# Side-chain swaps in a minibinder against a bacterial methyltransferase

The target is a bacterial methylated-DNA--[protein]-cysteine S-methyltransferase.

Target sequence: MKIKYSVLKTRFGAATVGTTEQGICCVLFDTDAVSELTRRFRPAELIKQEEPLHRKVVELLDEWPASADKAAALPLHLMGTEFQVAVWQALLQLKPGELSTYKNIAQKTGRPTAVRATGTAIGQNPVAVFVPCHRVLTSSGKLGGYRWGTAMKALLVEREKLS

Starting binder: QDFEDFEPDSRDLSWLAGFLDGRPYSVRIRMRRIDRDRLLVEMVLRYEDGRETRRRRSRQIVDDNQ

Predicted starting complex, target first:
Amino acid sequence: MKIKYSVLKTRFGAATVGTTEQGICCVLFDTDAVSELTRRFRPAELIKQEEPLHRKVVELLDEWPASADKAAALPLHLMGTEFQVAVWQALLQLKPGELSTYKNIAQKTGRPTAVRATGTAIGQNPVAVFVPCHRVLTSSGKLGGYRWGTAMKALLVEREKLS
Amino acid sequence: QDFEDFEPDSRDLSWLAGFLDGRPYSVRIRMRRIDRDRLLVEMVLRYEDGRETRRRRSRQIVDDNQ
């Protein structure tokens, strides 16, 4: 399998954007995201080559949250364990301006007692912003962790509203 | 209940400028659950001219376990 990727400047900072023939497989703000791609998507062939879809991702990020409806139409290629994918698919049901809890997401996957494992899978989200892991709180209403920093999570929660 | 406060550092303010009006020198995001279904979210912006703005929003918490 081939993954084409670019490191591009966005409103959120530098993003590593990767795609396969099926769609967007990663959007990462990590400083060393290429090491992550190598480890996570083994044995995929990584090709540093910009694609039109990479620029579309940047456009949508730069217009976030107004672009959220358009972003929902983009093809995603979510690669992970069956449980990880179930968790990320449950996240995709959350609209901008809606929040959920780790407990509720675990219930939606059919494993209501797997709250810790659900939180781990949420933190392993490979497609920042588009898979809305920032919309999940603890049951007490605390923000919890976010792979790219709690300030970014808090801003996303503050900026997103129901239309 | 007490607010949970989040203050971006100076690097975060640079990328936040695309999301905010003008160029605040200080951004504070404050959150508190106000009931089962709602999170109160406040943003406090401070500017070098002494202006301070506050934006309050509620966000819906969706829970299928009702």
């Amino acid at each position: 399998m081939k993954i084409k990727y670019s490191v591009l400047k966005t409103r959120f900072g530098a993003a590593t954007v990767g795609t396969t023939e099926q769609g967007i497989c990663c959007v990462l703000f990590d400083t060393d995201a290429v090491s992550e791609l190598t480890r996570r998507f083994r044995p995929a062939e990584l090709i540093k080559q910009e694609e039109p879809l990479h620029r579309k991702v940047v456009e949508l990020l730069d217009e976030w949250p107004a672009s959220a409806d358009k972003a929902a139409a983009l093809p995603l290629h979510l690669m992970g364990t069956e449980f990880q994918v179930a968790v990320w698919q449950a996240l995709l049901q959350l609209k901008p301006g809606e929040l959920s809890t780790y407990k509720n997401i675990a219930q939606k996957t059919g494993r209501p007692t797997a709250v810790r494992a659900t939180g781990t899978a949420i933190g392993q989200n490979p497609v920042a912003v588009f898979v809305p892991c920032h919309r999940v709180l603890t049951s007490s209403g605390k923000l919890g962790g976010y792979r790219w920093g709690t300030a970014m999570k808090a801003l996303l929660v503050e900026r997103e509203k129901l239309s | 209940q007490d607010f949970e406060d989040f203050e971006p550092d100076s690097r975060d303010l640079s990328w936040l400028a695309g999301f905010l009006d003008g160029r605040p020198y200080s951004v504070r995001i404050r959150m508190r659950r106000i009931d089962r279904d709602r999170l109160l979210v406040e943003m406090v912006l401070r500017y070098e001219d002494g202006r301070e703005t506050r934006r309050r929003r509620s966000r819906q918490i969706v829970d299928d376990n009702q």

All structures and binding outcomes here were predicted by computer, not measured.

## F6V + Q60I

F6V + Q60I was expected to reduce affinity sharply. The binder's Phe6, in a loop, had packed against target Leu143, Thr150 and Ala154, while Gln60, on strand 3, had made a backbone-to-backbone hydrogen bond with target Leu99. The mutant could not be placed reliably, so its contacts gave no explanation.

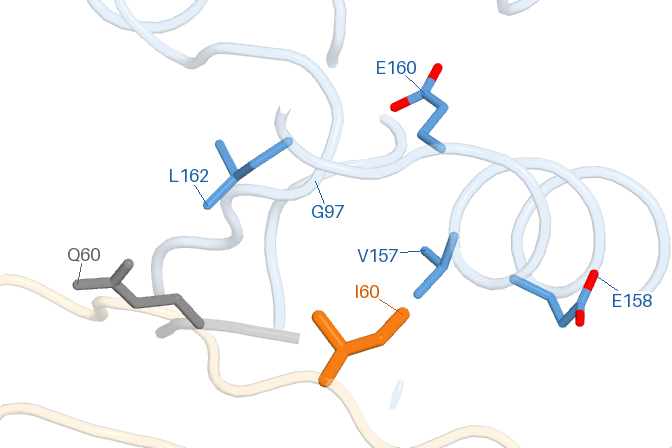
Q60I overlaid on the earlier pose near target Gly97, Val157 and Glu158, with the old side chain gray, the new one orange and target residues blue. In every panel, a dashed line is a polar contact in that particular model; the text goes by what most predictions agree on, which may be fewer bonds.

## P8K + D63Y

This pair was predicted to be strongly deleterious. Both binder positions lay in loops: Pro8 had rested on target Ala151, and Asp63 had only grazed target Asn104 and Gln107. Replacing proline frees the backbone, which may have loosened its loop, but no dependable binding arrangement emerged to check this against.

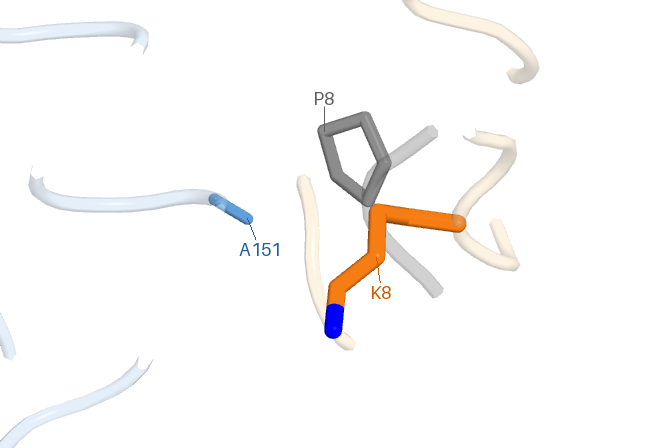
P8K overlaid on the earlier pose beside target Ala151.

## Q60E + I61V

The modelled interaction got much weaker with Q60E + I61V. Binder Glu60 kept the backbone hydrogen bond to target Leu99. Next door, Ile61 had packed on target Leu137, whereas the shorter valine only brushed Leu99. Lost hydrophobic packing was a plausible cause, though the added negative charge could also have mattered.

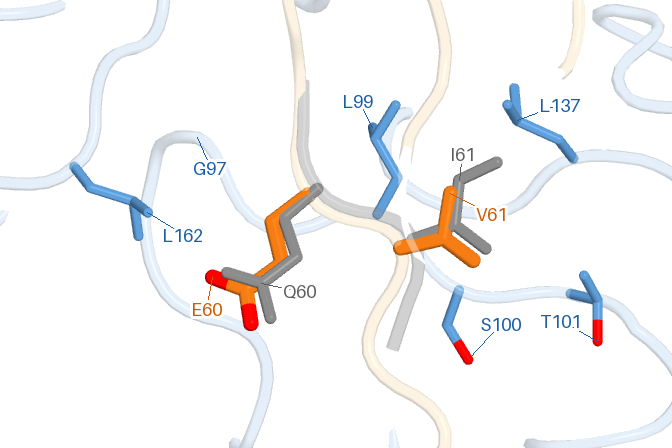
Q60E + I61V near target Leu99, Thr101 and Leu137.

## D63L + D64N

A large drop in affinity was predicted for D63L + D64N, in the binder's C-terminal loop. Leu63 remained peripheral, like the aspartate before it. Asn64 kept the backbone hydrogen bond to target Asn104 and added a hydrogen bond to Gln107, but lost Asp64's salt bridge with target Lys108. A neutral amide may have been a poor substitute for that charge pair.

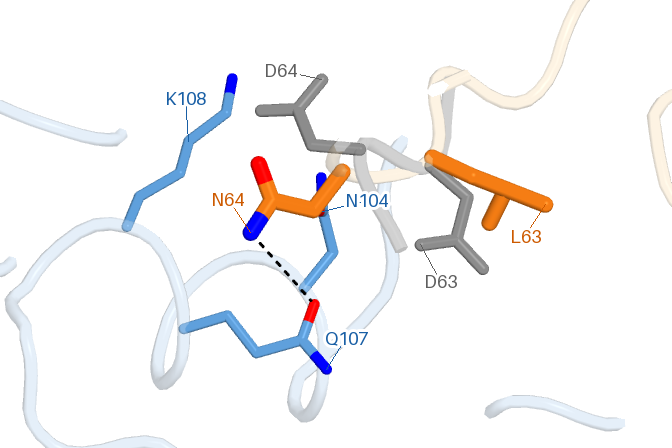
D63L + D64N beside target Asn104, Gln107 and Lys108.

## W15H + R55W

W15H + R55W was expected to reduce affinity greatly. Trp15, on the binder's helix, had packed on target Phe12, Met152 and Leu155. Histidine hydrogen-bonded to the Phe12 backbone and packed on Phe29, Trp148 and Met152, but lost Leu155. On strand 3, Trp55 removed a positive charge near target Arg159 and packed on Leu155, Glu158 and Arg159. These gains apparently did not make up for disturbing the original hydrophobic fit.

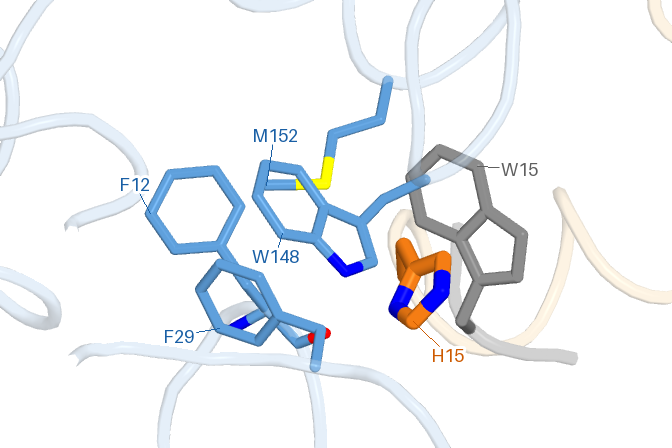
W15H among target Phe12, Phe29, Trp148 and Met152, with the old binder overlaid on the new pose.

## F6V + V62I

F6V + V62I was predicted to be beneficial and became the best design so far. Binder Val6 gave up target Leu143, kept Thr150 and Ala154, and picked up Ala151, while binder Glu4 and Ile29 now packed on Leu143. In the C-terminal loop, Ile62 retained valine's contacts with target Glu98, Leu99 and Asn104, adding packing on Leu94 and a backbone hydrogen bond to Ser100.

The extra carbon may have filled that spot better, although neither swap was tested alone. Valine at position 6 was evidently workable here, casting suspicion on Q60I in the first mutant.

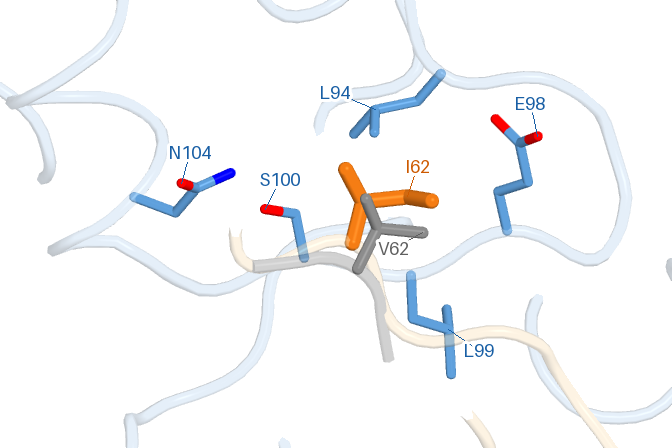
V62I among target Leu94, Glu98, Leu99, Ser100 and Asn104.

## E4D + R55Y

Against the new best design, E4D + R55Y made the modelled interaction far weaker. Binder Glu4 had packed on target Lys142 and Leu143 and hydrogen-bonded to the Leu143 backbone. Aspartate kept only Lys142, probably for lack of reach. Tyr55 still packed on target Glu158 but could not reproduce the salt bridge Arg55 now made with it.

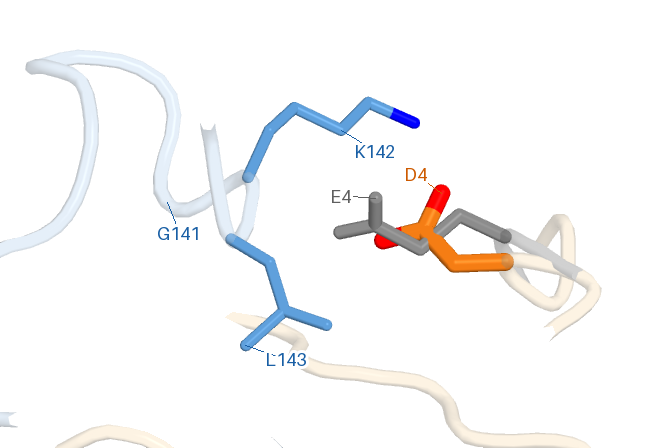
E4D beside target Gly141, Lys142 and Leu143.

## R11Y + R59Q

These swaps were predicted to be highly deleterious. The binder's helical Arg11 had hardly met target Phe29 and Trp148. Its Arg59, on strand 3, had packed on target Gly97 and Leu99 and hydrogen-bonded to the backbones of Val157, Glu158 and Glu160. Arginine suits such carbonyl clusters at helix ends, and the shorter, neutral glutamine probably could not substitute, though the mutant's placement was too uncertain to tell.

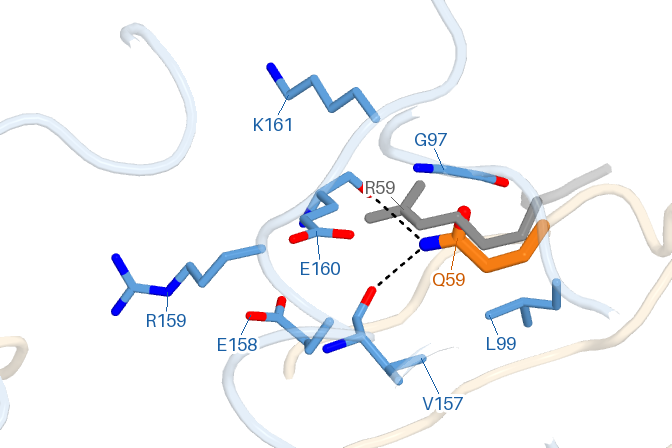
R59Q near target Gly97, Leu99, Val157, Glu158 and Glu160.

## R11A + D64F

Predicted affinity fell steeply with R11A + D64F, and no trustworthy complex was obtained. Alanine trimmed the binder's marginal Arg11, while phenylalanine removed the carboxylate that had paired Asp64 with target Lys108. Like the D64N mutant, this suggested a need for that charge without isolating it.

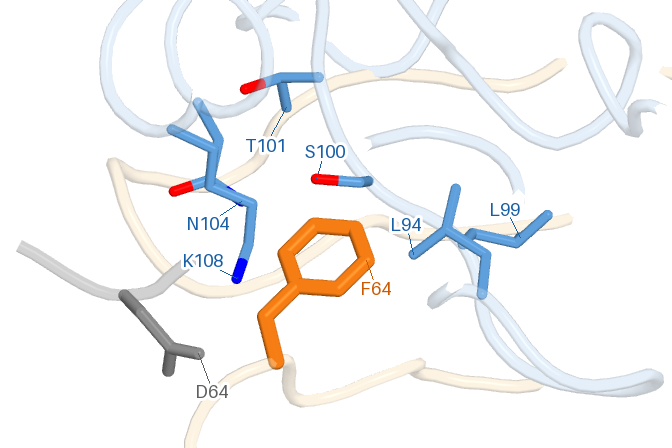
D64F overlaid on the earlier pose near target Asn104 and Lys108.

## E4H + R11Y

E4H + R11Y was expected to reduce affinity. Binder His4, like Asp4, stayed on target Lys142 but lost both the packing and the hydrogen bond at Leu143. Binder Tyr11 made no lasting contact. Because this mutant could still be placed with R11Y present, R59Q looked the likelier source of the earlier, larger loss.

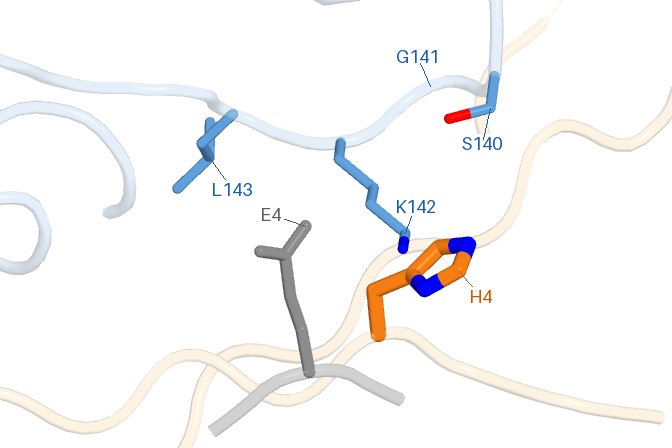
E4H beside target Ser140, Lys142 and Leu143.

## W15V + M31N

The modelled interaction weakened greatly with W15V + M31N. Binder Val15 reached target Phe12 but no longer Met152 or Leu155. On strand 1, Met31 had packed on target Leu137, Gly141 and Leu143, whereas asparagine only skimmed Lys142 and Leu143. Both swaps took nonpolar bulk away from hydrophobic surfaces, a likely reason for the loss.

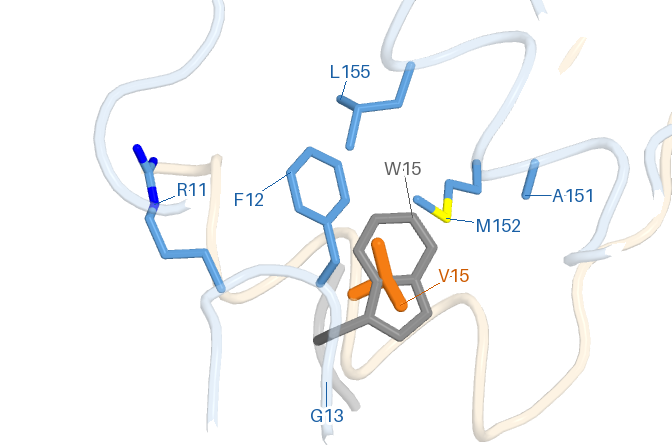
W15V near target Phe12, Met152 and Leu155.

## F19E + R55Y

This combination was predicted to be deleterious. Phe19, on the binder's helix, had packed on target Arg11, Phe12 and Leu155, and glutamate scarcely reached the first two. The binder shifted, with Tyr55 packing on target Lys161 instead of Glu158, and binder Glu4 losing its hold. A carboxylate probably suited this largely nonpolar patch poorly, even with an arginine nearby.

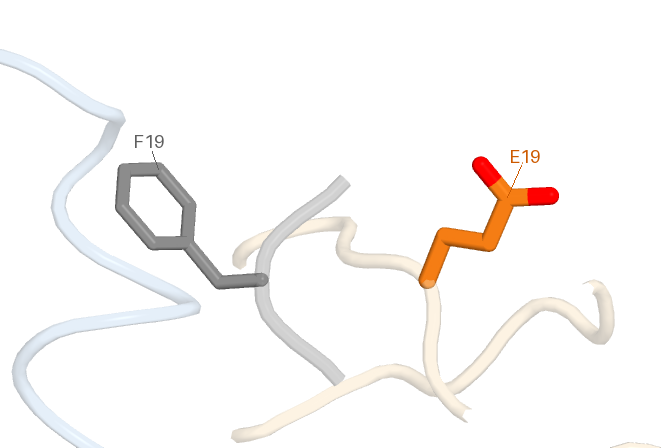
F19E with the old binder overlaid on the new pose and no target residue close enough to draw.

## P8L + I29V

P8L + I29V was expected to enhance affinity and was carried forward as the best design so far. Binder Pro8 no longer had a stable contact, and leucine only grazed target Ala151. On strand 1, Val29 kept target Leu143 but let go of Ala154. Elsewhere, binder Asp12 gained packing on Ala151 and Val6 lost Ala154. These small changes did not clearly explain the improvement.

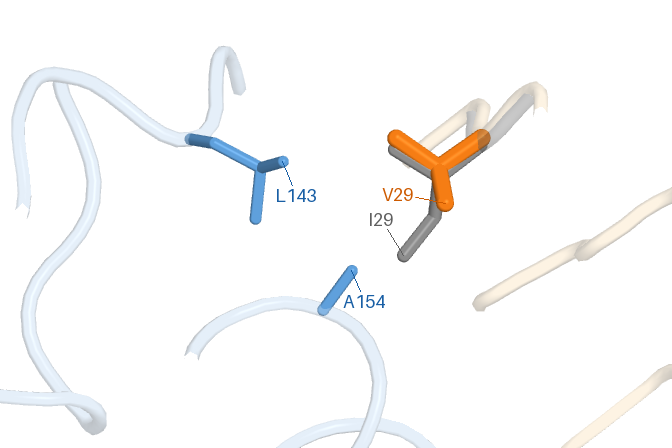
I29V beside target Leu143 and Ala154.

## L39F + I61V

Relative to that design, L39F + I61V was predicted to be severely deleterious. Leu39, on the binder's strand 2, had lightly touched target Leu99 and Leu137, and phenylalanine made no persistent contact. Binder Val61 again only brushed Leu99, where isoleucine had packed. The contact losses looked small for such a drop, so the bulky ring may also have disturbed the binder itself.

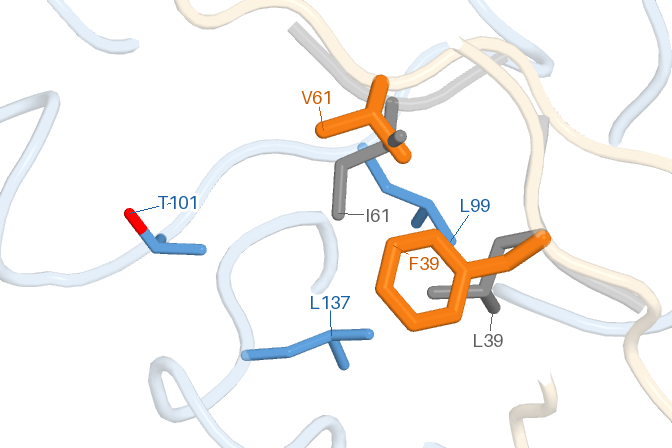
L39F + I61V near target Leu99, Thr101 and Leu137.

## G18P + R55E

With G18P + R55E, the modelled interaction got weaker. The backbone of binder Gly18 had hydrogen-bonded to target Arg11. Proline, which tends to distort helices, lost that contact. Binder Glu55 turned the salt bridge with target Glu158 into a meeting of like charges. Either change could have accounted for the decline.

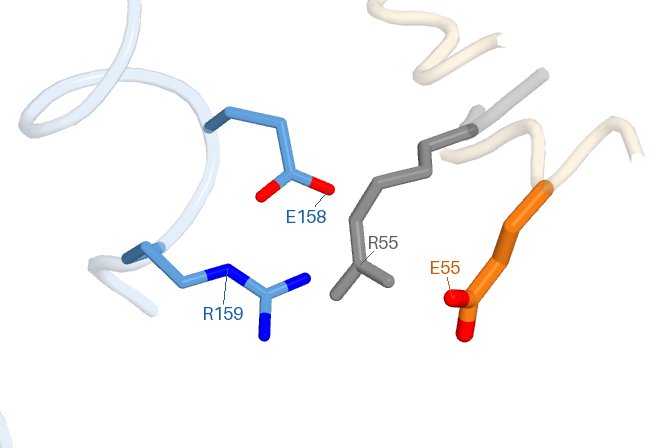
R55E beside target Glu158 and Arg159.

## R57A + I61L

R57A + I61L was predicted to be about neutral and was not kept. Alanine removed the salt bridge between Arg57, on the binder's strand 3, and target Glu158. Binder Leu61 only grazed target Leu99 and Ser100, but binder Leu39 now packed on Leu99. Arg55 may have been partner enough for Glu158, and Leu39 may have compensated for the looser contact at 61.

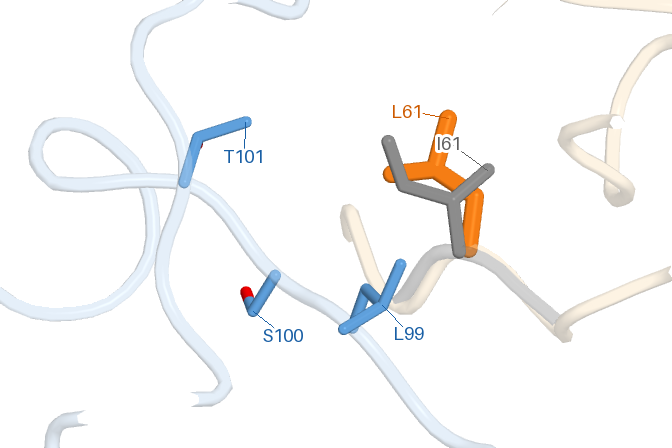
I61L near target Leu99, Ser100 and Thr101.

## D12E + R55Y

Affinity was expected to fall substantially with D12E + R55Y. On the binder's helix, Asp12 had packed on target Ala151. The longer glutamate packed on Gly149 and hydrogen-bonded to the Thr150 and Ala151 backbones. However, binder Glu4 lost its hydrogen bond to target Leu143, and Tyr55 again lacked the Glu158 salt bridge. Those losses may have outweighed the new bonds.

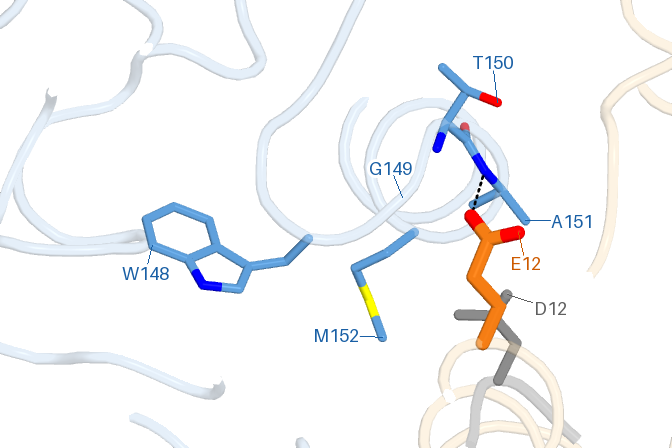
D12E near target Gly149, Thr150 and Ala151.

## The resulting design

The best design overall carried F6V + P8L + I29V + V62I. Its interface was modelled with confidence, and its predicted binding was far stronger than the starting binder's.

Final binder: QDFEDVELDSRDLSWLAGFLDGRPYSVRVRMRRIDRDRLLVEMVLRYEDGRETRRRRSRQIIDDNQ

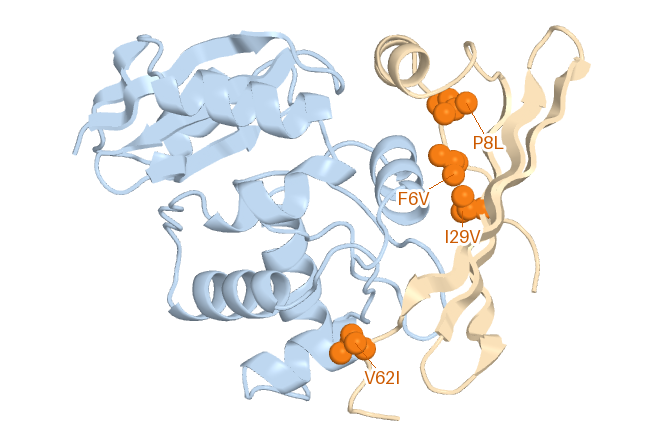
The final complex, with the target pale blue, the binder pale orange and the changed side chains as orange spheres.

## What this target wants from a binder

Every swap was tested in a pair, so preferences at single positions are inferences.

The predictions favored large hydrophobic side chains, binder Trp15 and Phe19, over the target's Phe12, Met152 and Leu155 patch, and Met31 against target Leu137 and Leu143. Valine sufficed at binder positions 6 and 29. Binder residues 60 and 62 paired backbones with target Leu99, with isoleucine at 62 also reaching Leu94. Position 61 accepted isoleucine or leucine, while both valine mutants scored as much weaker.

Among polar contacts, the predictions favored binder Glu4 reaching the target's Leu143 backbone, Arg59 at the backbones of Val157, Glu158 and Glu160, and Asp64 opposite Lys108. Every mutant replacing binder Arg55, near target Glu158, lost predicted affinity, whereas Arg57 appeared dispensable.

The changes to avoid, by these predictions, were shrinking the main hydrophobic anchors or making them polar, shortening or neutralizing the key charged side chains, and putting proline at helical position 18. New hydrogen bonds did not rescue mutants that gave up established contacts.